Side-chain requirements of a minibinder against a Streptomyces DUF1876 protein

A tyrosine exposed on a beta sheet was the most distinctive residue of the site studied on the target, a DUF1876 domain-containing protein from Streptomyces. Together with a phenylalanine and a valine, it formed a hydrophobic patch bordered by arginines and lysines. A helical minibinder of 91 residues was modelled against this surface.

Target sequence: MPHTEEWKVRLYLFEEEDRTKARVVLDTGTKQLTGHGAAHRNPVDPDVPEIGDELAAGRALYDLGRQLVEVADRDLERMNSPENGRRAGPSSDRTVPTPEHMRRG

Starting binder sequence: GPREAVLAEAEEKYRYIAGAEKPSEAPRMLFNFFDVIEALREHGLEEISEDVDAMKVYDLFEEAKKGDQKAFEAFKKELVKVFEDLIAKLQ

The two are predicted to dock like this:
């Protein structure tokens, strides 16, 4: 049966005179990550502050995404450790070449 | 070095947090917290903050930003405790 899982994301913006700071928090219920970003306030048109907000928020989201992938890579490495005894996935291709870095390490 | 630089930033941000008296100051207090957490990460000192209950900080902020003085005092109290612990570990 398919499942859904909700992760909560909170994005905070702090607008100062010369920059916007963004912080995005991801809460998965078991893990918490914070992405950060910043941008100068729009120096061409200071009356359009949402450009700085958009850049700062986008950078914070990108930073969060990078961290989340890194966490997934570390979790995968732990699951594929010989000490954990996990099989390769249920893929129909069972003749997977051994990656050099994984077998030696 | 990097540890002393983060300590100096944490002490500066702590002085603002400890002196804050009004809910309208809560956003800057929260971003002072974010700045120190970021500085720790950027300098490879994440273990200094591994015991911080960041969810409690965020939940208290959400109540403090509504403008209630009691909620603000709870948020401030938690942040003061957090910063005193971080500063002690950085020394």
């Amino acid at each position: 049966m398919p499942h859904t899982e909700e992760w909560k994301v909170r994005l905070y913006l702090f607008e100062e005179e010369d920059r916007t700071k963004a912080r995005v928090v991801l809460d998965t219920g078991t893990k918490q990550l914070t992405g950060h970003g910043a941008a100068h306030r729009n120096p061409v048109d200071p009356d359009v502050p949402e450009i700085g907000d958009e850049l700062a928020a986008g950078r914070a989201l990108y930073d969060l995404g990078r961290q989340l992938v890194e966490v997934a890579d570390r979790d995968l490495e732990r699951m594929n450790s010989p000490e954990n005894g996990r099989r390769a996935g249920p893929s129909s291709d069972r003749t997977v070449p051994t990656p050099e870095h994984m077998r030696r390490g | 070095g990097p540890r002393e630089a983060v300590l100096a930033e944490a002490e500066e941000k702590y002085r603002y947090i400890a002196g804050a008296e009004k809910p309208s100051e809560a956003p800057r207090m929260l971003f002072n917290f974010f700045d120190v957490i970021e500085a720790l990460r950027e300098h490879g000192l994440e273990e200094i903050s591994e015991d911080v209950d960041a969810m409690k900080v965020y939940d208290l902020f959400e109540e403090a930003k509504k403008g209630d003085q009691k909620a603000f005092e709870a948020f401030k109290k938690e942040l003061v405790k957090v910063f005193e612990d971080l500063i002690a570990k950085l020394q």

Every structure and every effect on binding described here came from computation, and none from experiment. In the starting model, the binder's second helix lay across target Y12, F14, K21, R23 and H36, while its fourth helix met target R10, Y12, V25 and D27. Each candidate was made from, and compared with, the best design available at that point, termed the parent sequence.

1. R28->W + R41->Y was predicted to weaken binding severely. In the parent's second helix, R28 had rested against target F14, while R41 had formed a salt bridge with target D63 and hydrogen bonds to target H36, Q67 and the T34 backbone. The candidate could not be placed reliably, so its contacts were unknown. An uncharged tyrosine was unlikely to sustain that polar network, although either substitution could have been responsible. Neither was kept.

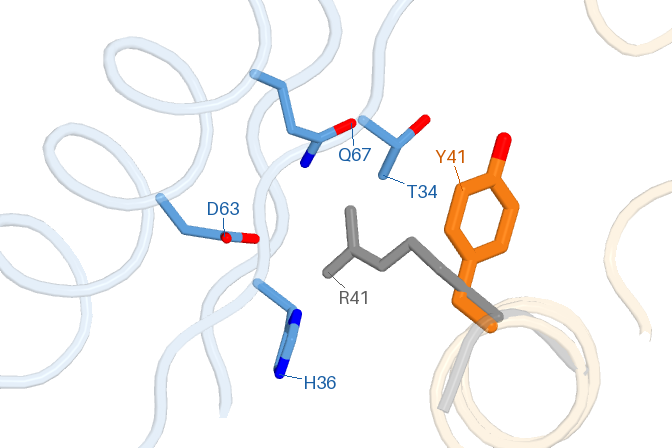
R41->Y, overlaid on the parent's pose near target T34, H36, D63 and Q67, with the old side chain in gray, the new one in orange and target residues in blue. The close-ups each come from a single predicted structure, whose polar contacts are dashed; some don't hold up in repeat predictions, and the text doesn't count them.

2. The binder was changed by F31->H + R41->M, and modelled binding was impaired. Binder F31 had spanned target Y12, L13, F14, K21 and R23; histidine retained F14 and K21 and hydrogen-bonded to target E16. Methionine lay against target H36 but made none of the arginine's polar bonds. Reduced packing and the missing salt bridge were both plausible causes, and the parent sequence stood.

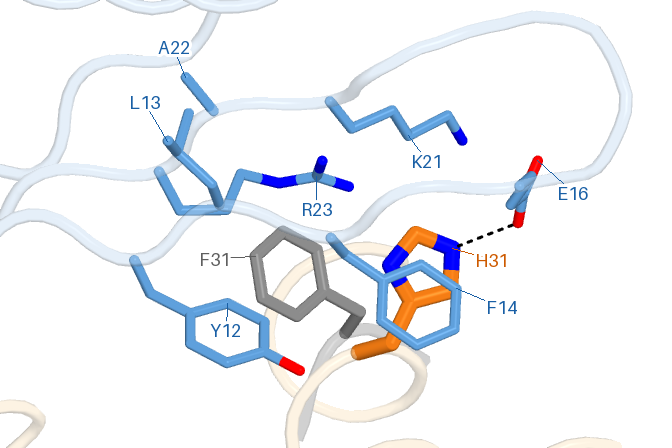
F31->H among target Y12, L13, F14, E16, K21 and R23.

3. After E42->D + K77->A, the binder showed approximate parity with the parent sequence in predicted affinity. Position 42, in the second helix, and position 77, in the fifth, made no stable contact with the target before or after, which probably explained the tolerance. The pair was not adopted.

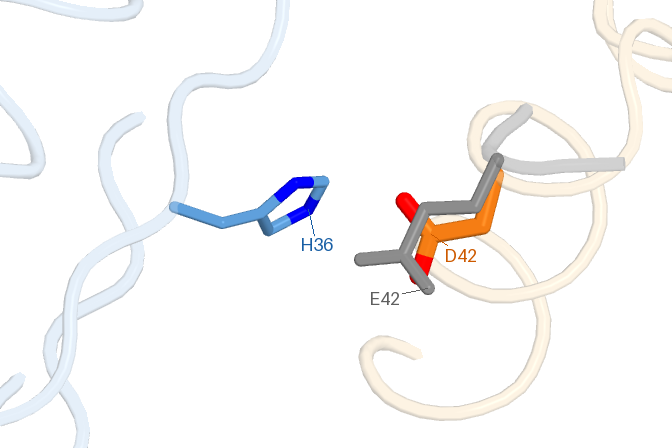
E42->D, shown with target H36.

4. The computed grip of the F31->R candidate neither tightened nor loosened appreciably. Arginine kept the packing against target F14, gave up the ring's other contacts and formed a salt bridge with target E16. Elsewhere, binder I37 reached target T34 and binder Y58 hydrogen-bonded to the backbone of target Y12, while binder M55 left target D27. Gains apparently offset losses, suggesting that position 31 did not need an aromatic ring. The parent was retained.

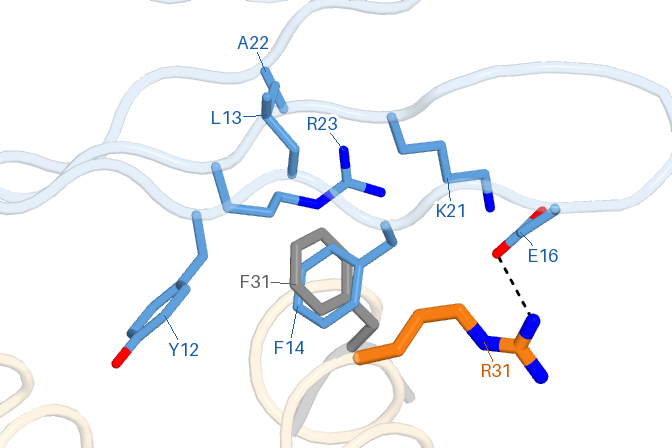
F31->R among target Y12, L13, F14, E16, K21 and R23.

5. Computed against the parent sequence, D59->Y + F61->V was essentially flat for binding. In the fourth helix, a salt bridge to target R10 gave way to a glancing tyrosine contact, and valine scarcely reached target Y12, against which phenylalanine had packed. New contacts may have compensated: binder I37 met target T34, and binder E50 lay against target L33 and paired with target R74. Neither substitution was carried forward.

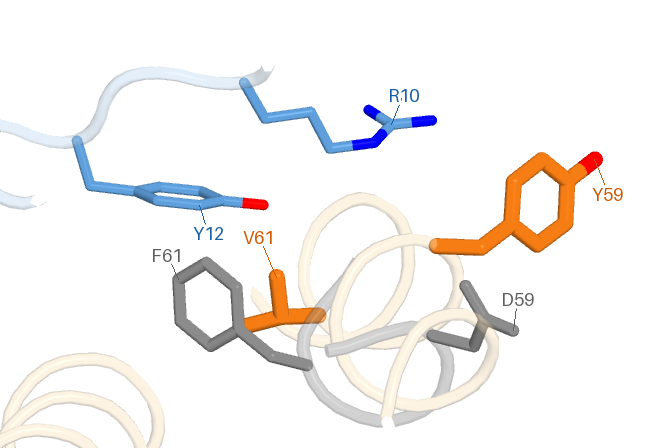
D59->Y + F61->V beside target R10 and Y12.

6. The modelled interaction between the target and the E42->N candidate was practically unaffected. Like the glutamate before it, asparagine found no lasting partner on the target, so the charge at this position appeared to matter little. The starting design remained the parent sequence.

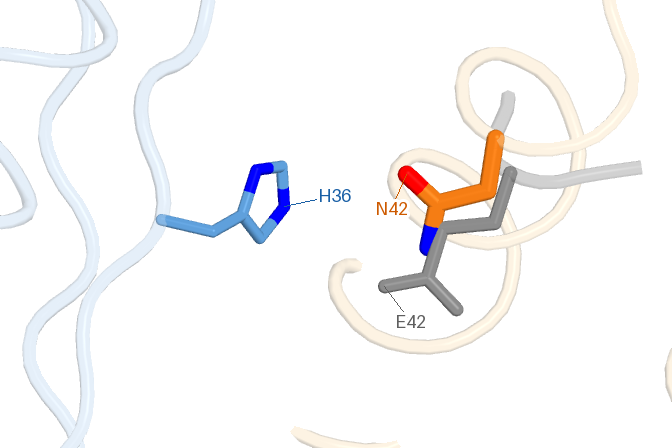
E42->N, shown with target H36.

7. A54->Q + E62->D was predicted to improve binding. In the fourth helix, alanine had only grazed target Q32, whereas glutamine packed against it and made a backbone hydrogen bond to it. Aspartate preserved the hydrogen bond to target Y12 and added a salt bridge with target R10, perhaps because the shorter chain positioned its carboxylate better. The backbone of binder V52 also bonded to target Q32, although binder R41 lost its hydrogen bond to target Q67. The two contributions could not be separated, and both substitutions entered the parent sequence.

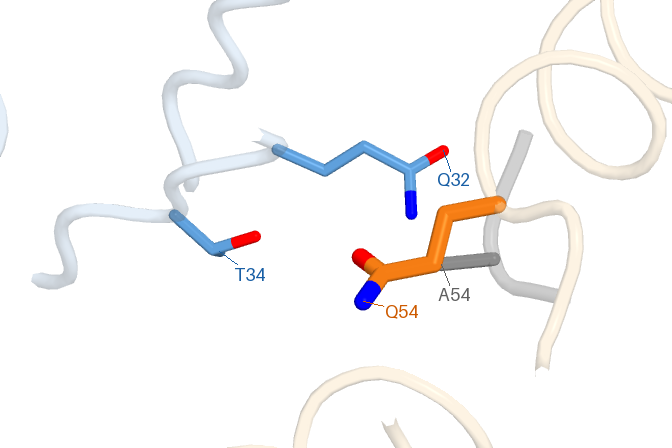
A54->Q beside target Q32 and T34.

8. The new parent was altered by E38->R + F61->T, and a predicted impairment of binding followed. Binder E38, in the second helix, had formed salt bridges with target R23 and R104; arginine still touched target H36 but set a positive charge near R23. Threonine made only marginal contact with target Y12, which binder F34 also ceased to cover. Repulsion and poorer burial of the tyrosine may each have contributed, and the candidate was discarded.

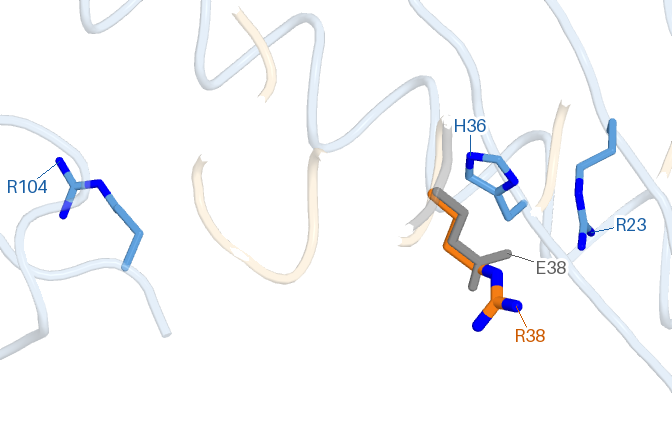
E38->R with target R23, H36 and R104.

9. After L30->K + R41->K, the binder showed a large loss in computed affinity relative to the parent sequence. Binder L30 had packed from the second helix against target Y12, and binder R41 had engaged target H36, D63 and Q67. No dependable model of the new complex emerged. Lysine may have been costly to bury at position 30, or a poor replacement at 41 for arginine's broad hydrogen-bonding group, despite its equal charge. The parent was unchanged.

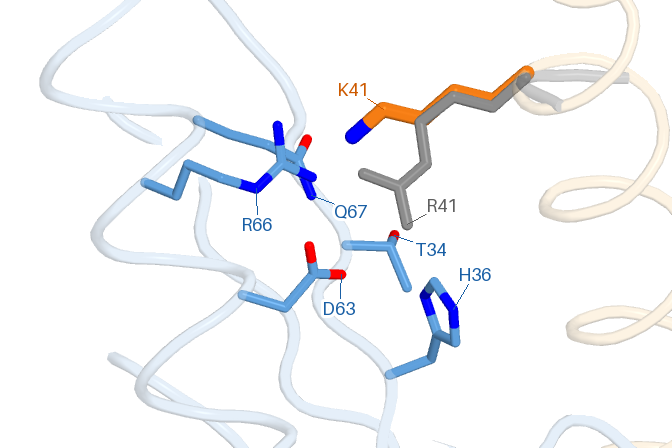
R41->K, overlaid on the parent's pose near target T34, H36, D63, R66 and Q67.

10. The predicted grip of the F34->V + D35->A candidate loosened markedly. From the second helix, binder F34 had covered target Y12, R23, V25 and T34, while binder D35 had paired with target K21 and R23. The candidate's position was too uncertain for contacts to be assigned. Removing bulk and negative charge together presumably undermined the centre of the interface, and the pair was rejected.

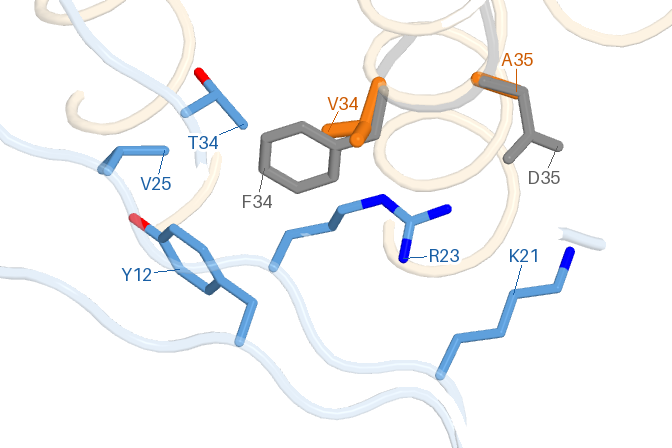
F34->V + D35->A, overlaid on the parent's pose near target Y12, K21, R23, V25 and T34.

11. Against the parent sequence, the computed outcome of S24->E + F31->E was positive for binding. Position 24, in the second helix, had no persistent target contact in either form. Binder E31 covered less surface than phenylalanine but still lay against target F14 and K21, and formed a salt bridge with the latter despite the nearby like charge of target E16. Binder L30 and F34 gained contact with target F14 as binder R28 lost it. Added negative charge plausibly suited this basic surface, though neither substitution was tested alone. Both were carried forward.

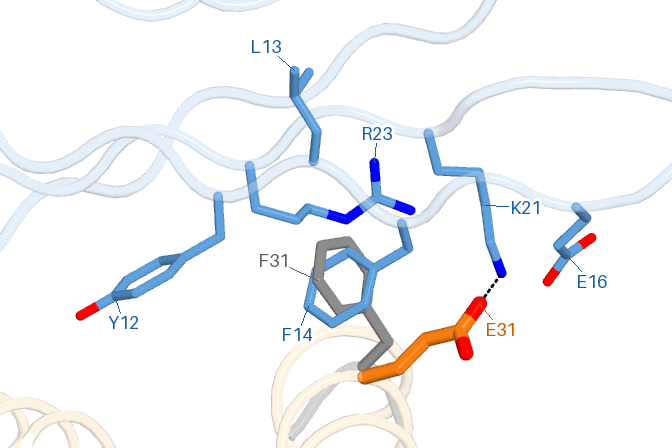
F31->E among target Y12, L13, F14, E16, K21 and R23.

12. The modelled interaction between the target and the F34->D + E42->W candidate suffered greatly. Aspartate paired with target R23 and hydrogen-bonded to target H36, but abandoned the ring's packing against target Y12, F14, V25 and T34. Binder E38 lost its own salt bridge to R23, and binder L30 left target Y12. Because tryptophan found no stable contact, loss of the hydrophobic ring was the likelier cause. Neither change was kept.

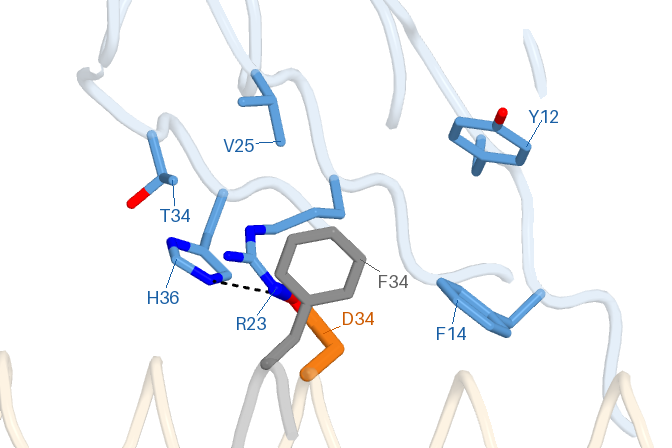
F34->D among target Y12, F14, R23, V25, T34 and H36.

13. E38->P + M55->L weakened predicted binding sharply. Proline stayed against target H36 but forfeited the salt bridge with target R23 and, lacking a backbone amide hydrogen, may have distorted the second helix. In the fourth helix, leucine extended methionine's contact with target D27 to target R10 and V25, while binder F34 lost touch with V25. Proline was thus the more probable liability, although its effect was not isolated. The parent sequence stood.

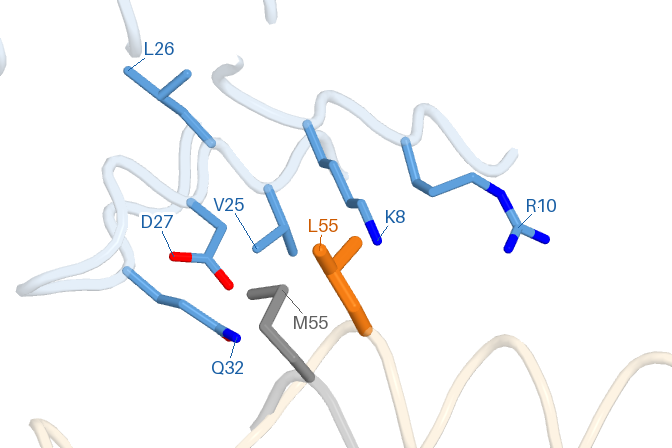
M55->L among target K8, R10, V25, L26, D27 and Q32.

14. The binder was changed by P27->Q, with no appreciable net effect on computed binding. Proline, in the second helix, had merely brushed target F14, and glutamine packed against it more fully. This additional contact at the margin of the interface seemed to be worth little, and proline was retained.

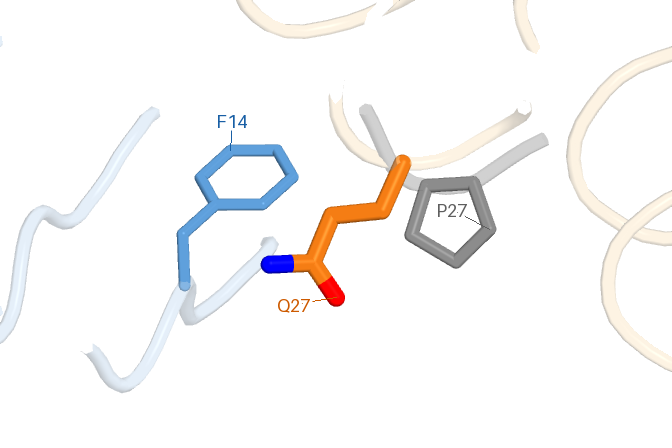
P27->Q beside target F14.

15. After F34->Y + Y58->I, the binder showed a loss in predicted affinity relative to the parent sequence. Tyrosine at 34 held target R23, V25 and T34 but lost target Y12 and F14, possibly because accommodating its hydroxyl displaced the ring. Isoleucine, in the fourth helix, kept target V25 and added target R10 and Y12. The contacts therefore pointed to position 34, without proving it responsible, and the candidate was set aside.

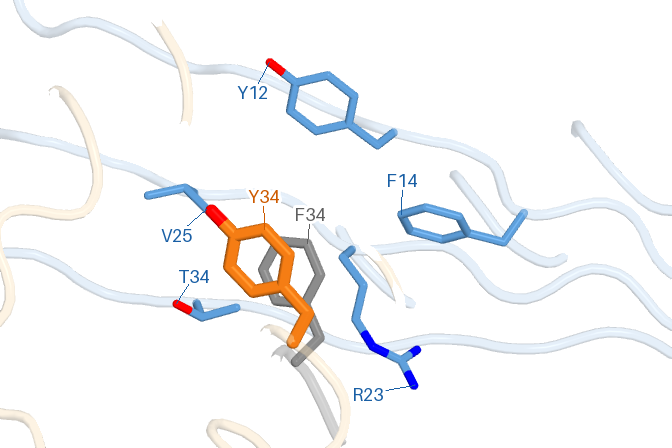
F34->Y among target Y12, F14, R23, V25 and T34.

16. The modelled grip of the E38->D + D59->Y candidate loosened greatly. Aspartate preserved the salt bridge with target R23 and the packing against target H36, whereas tyrosine surrendered the salt bridge with target R10 and found no replacement. The contacts did not fully explain so large a loss, since D59->Y had been tolerated in candidate 5, albeit with a different partner and parent. The pair was not adopted.

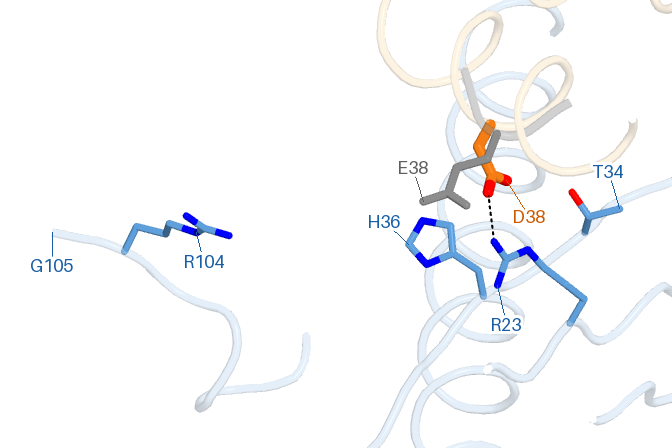
E38->D with target R23, T34, H36, R104 and G105.

17. Computed against the parent sequence, Y58->V was positive for binding. Tyrosine had rested on target V25, whereas valine packed against target R10 and Y12. Binder M55 gained contact with target K8 and R10, and binder D53 hydrogen-bonded to target Q32. In exchange, Q32 lost its bond to binder V52 and its packing with binder Q54, and binder R41 lost its hydrogen bond to target Q67. The smaller side chain may have let the fourth helix settle more favorably onto the sheet. The substitution was kept.

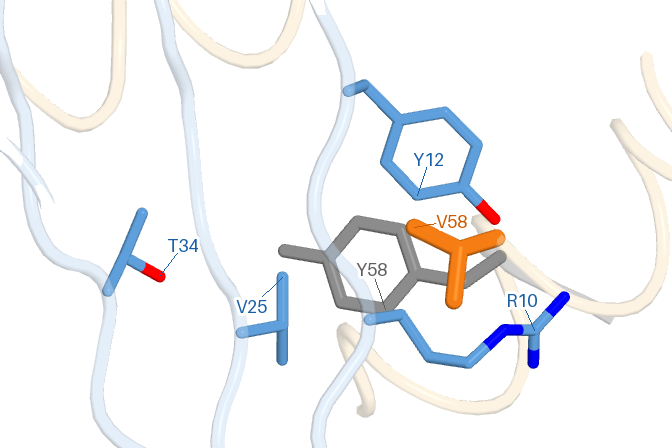
Y58->V among target R10, Y12, V25 and T34.

The best design overall carried S24->E + F31->E + A54->Q + Y58->V + E62->D. It was predicted to bind far better than the starting design, and its interface was modelled with confidence.

Final binder sequence: GPREAVLAEAEEKYRYIAGAEKPEEAPRMLENFFDVIEALREHGLEEISEDVDQMKVVDLFDEAKKGDQKAFEAFKKELVKVFEDLIAKLQ

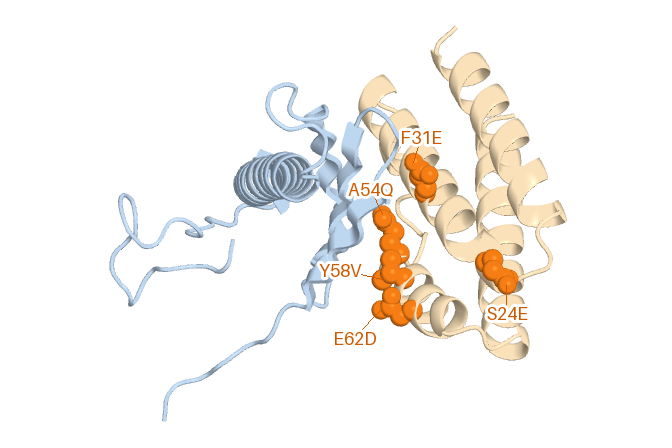
The final complex, with the target in pale blue, the binder in pale orange and side chains that differ from the start as orange spheres.

Taken together, the predictions favored a hydrophobic centre with an acidic border. Binder L30, F34, V58 and F61 covered target Y12, with L30 and F34 extending to target F14, and binder M55 lay across the neighboring sheet. Phenylalanine appeared best suited to position 34, and compact valine was preferred to tyrosine at 58, the only gain traced to a single substitution. Around this centre, binder E31, D35 and E38 met the charges of target K21 and R23, and binder D59 and D62 met that of target R10. Binder R41 linked target H36 and D63, while the polar binder residues D53 and Q54 engaged target Q32.

The predictions disfavored every candidate that replaced binder F34, E38 or R41, even conservatively, although each also carried a second substitution. Charge within the hydrophobic centre, a positive side chain facing target R23 and proline in the body of the second helix were the likeliest features to avoid. Binder positions 27, 42 and 77 tolerated some change but offered no predicted gain.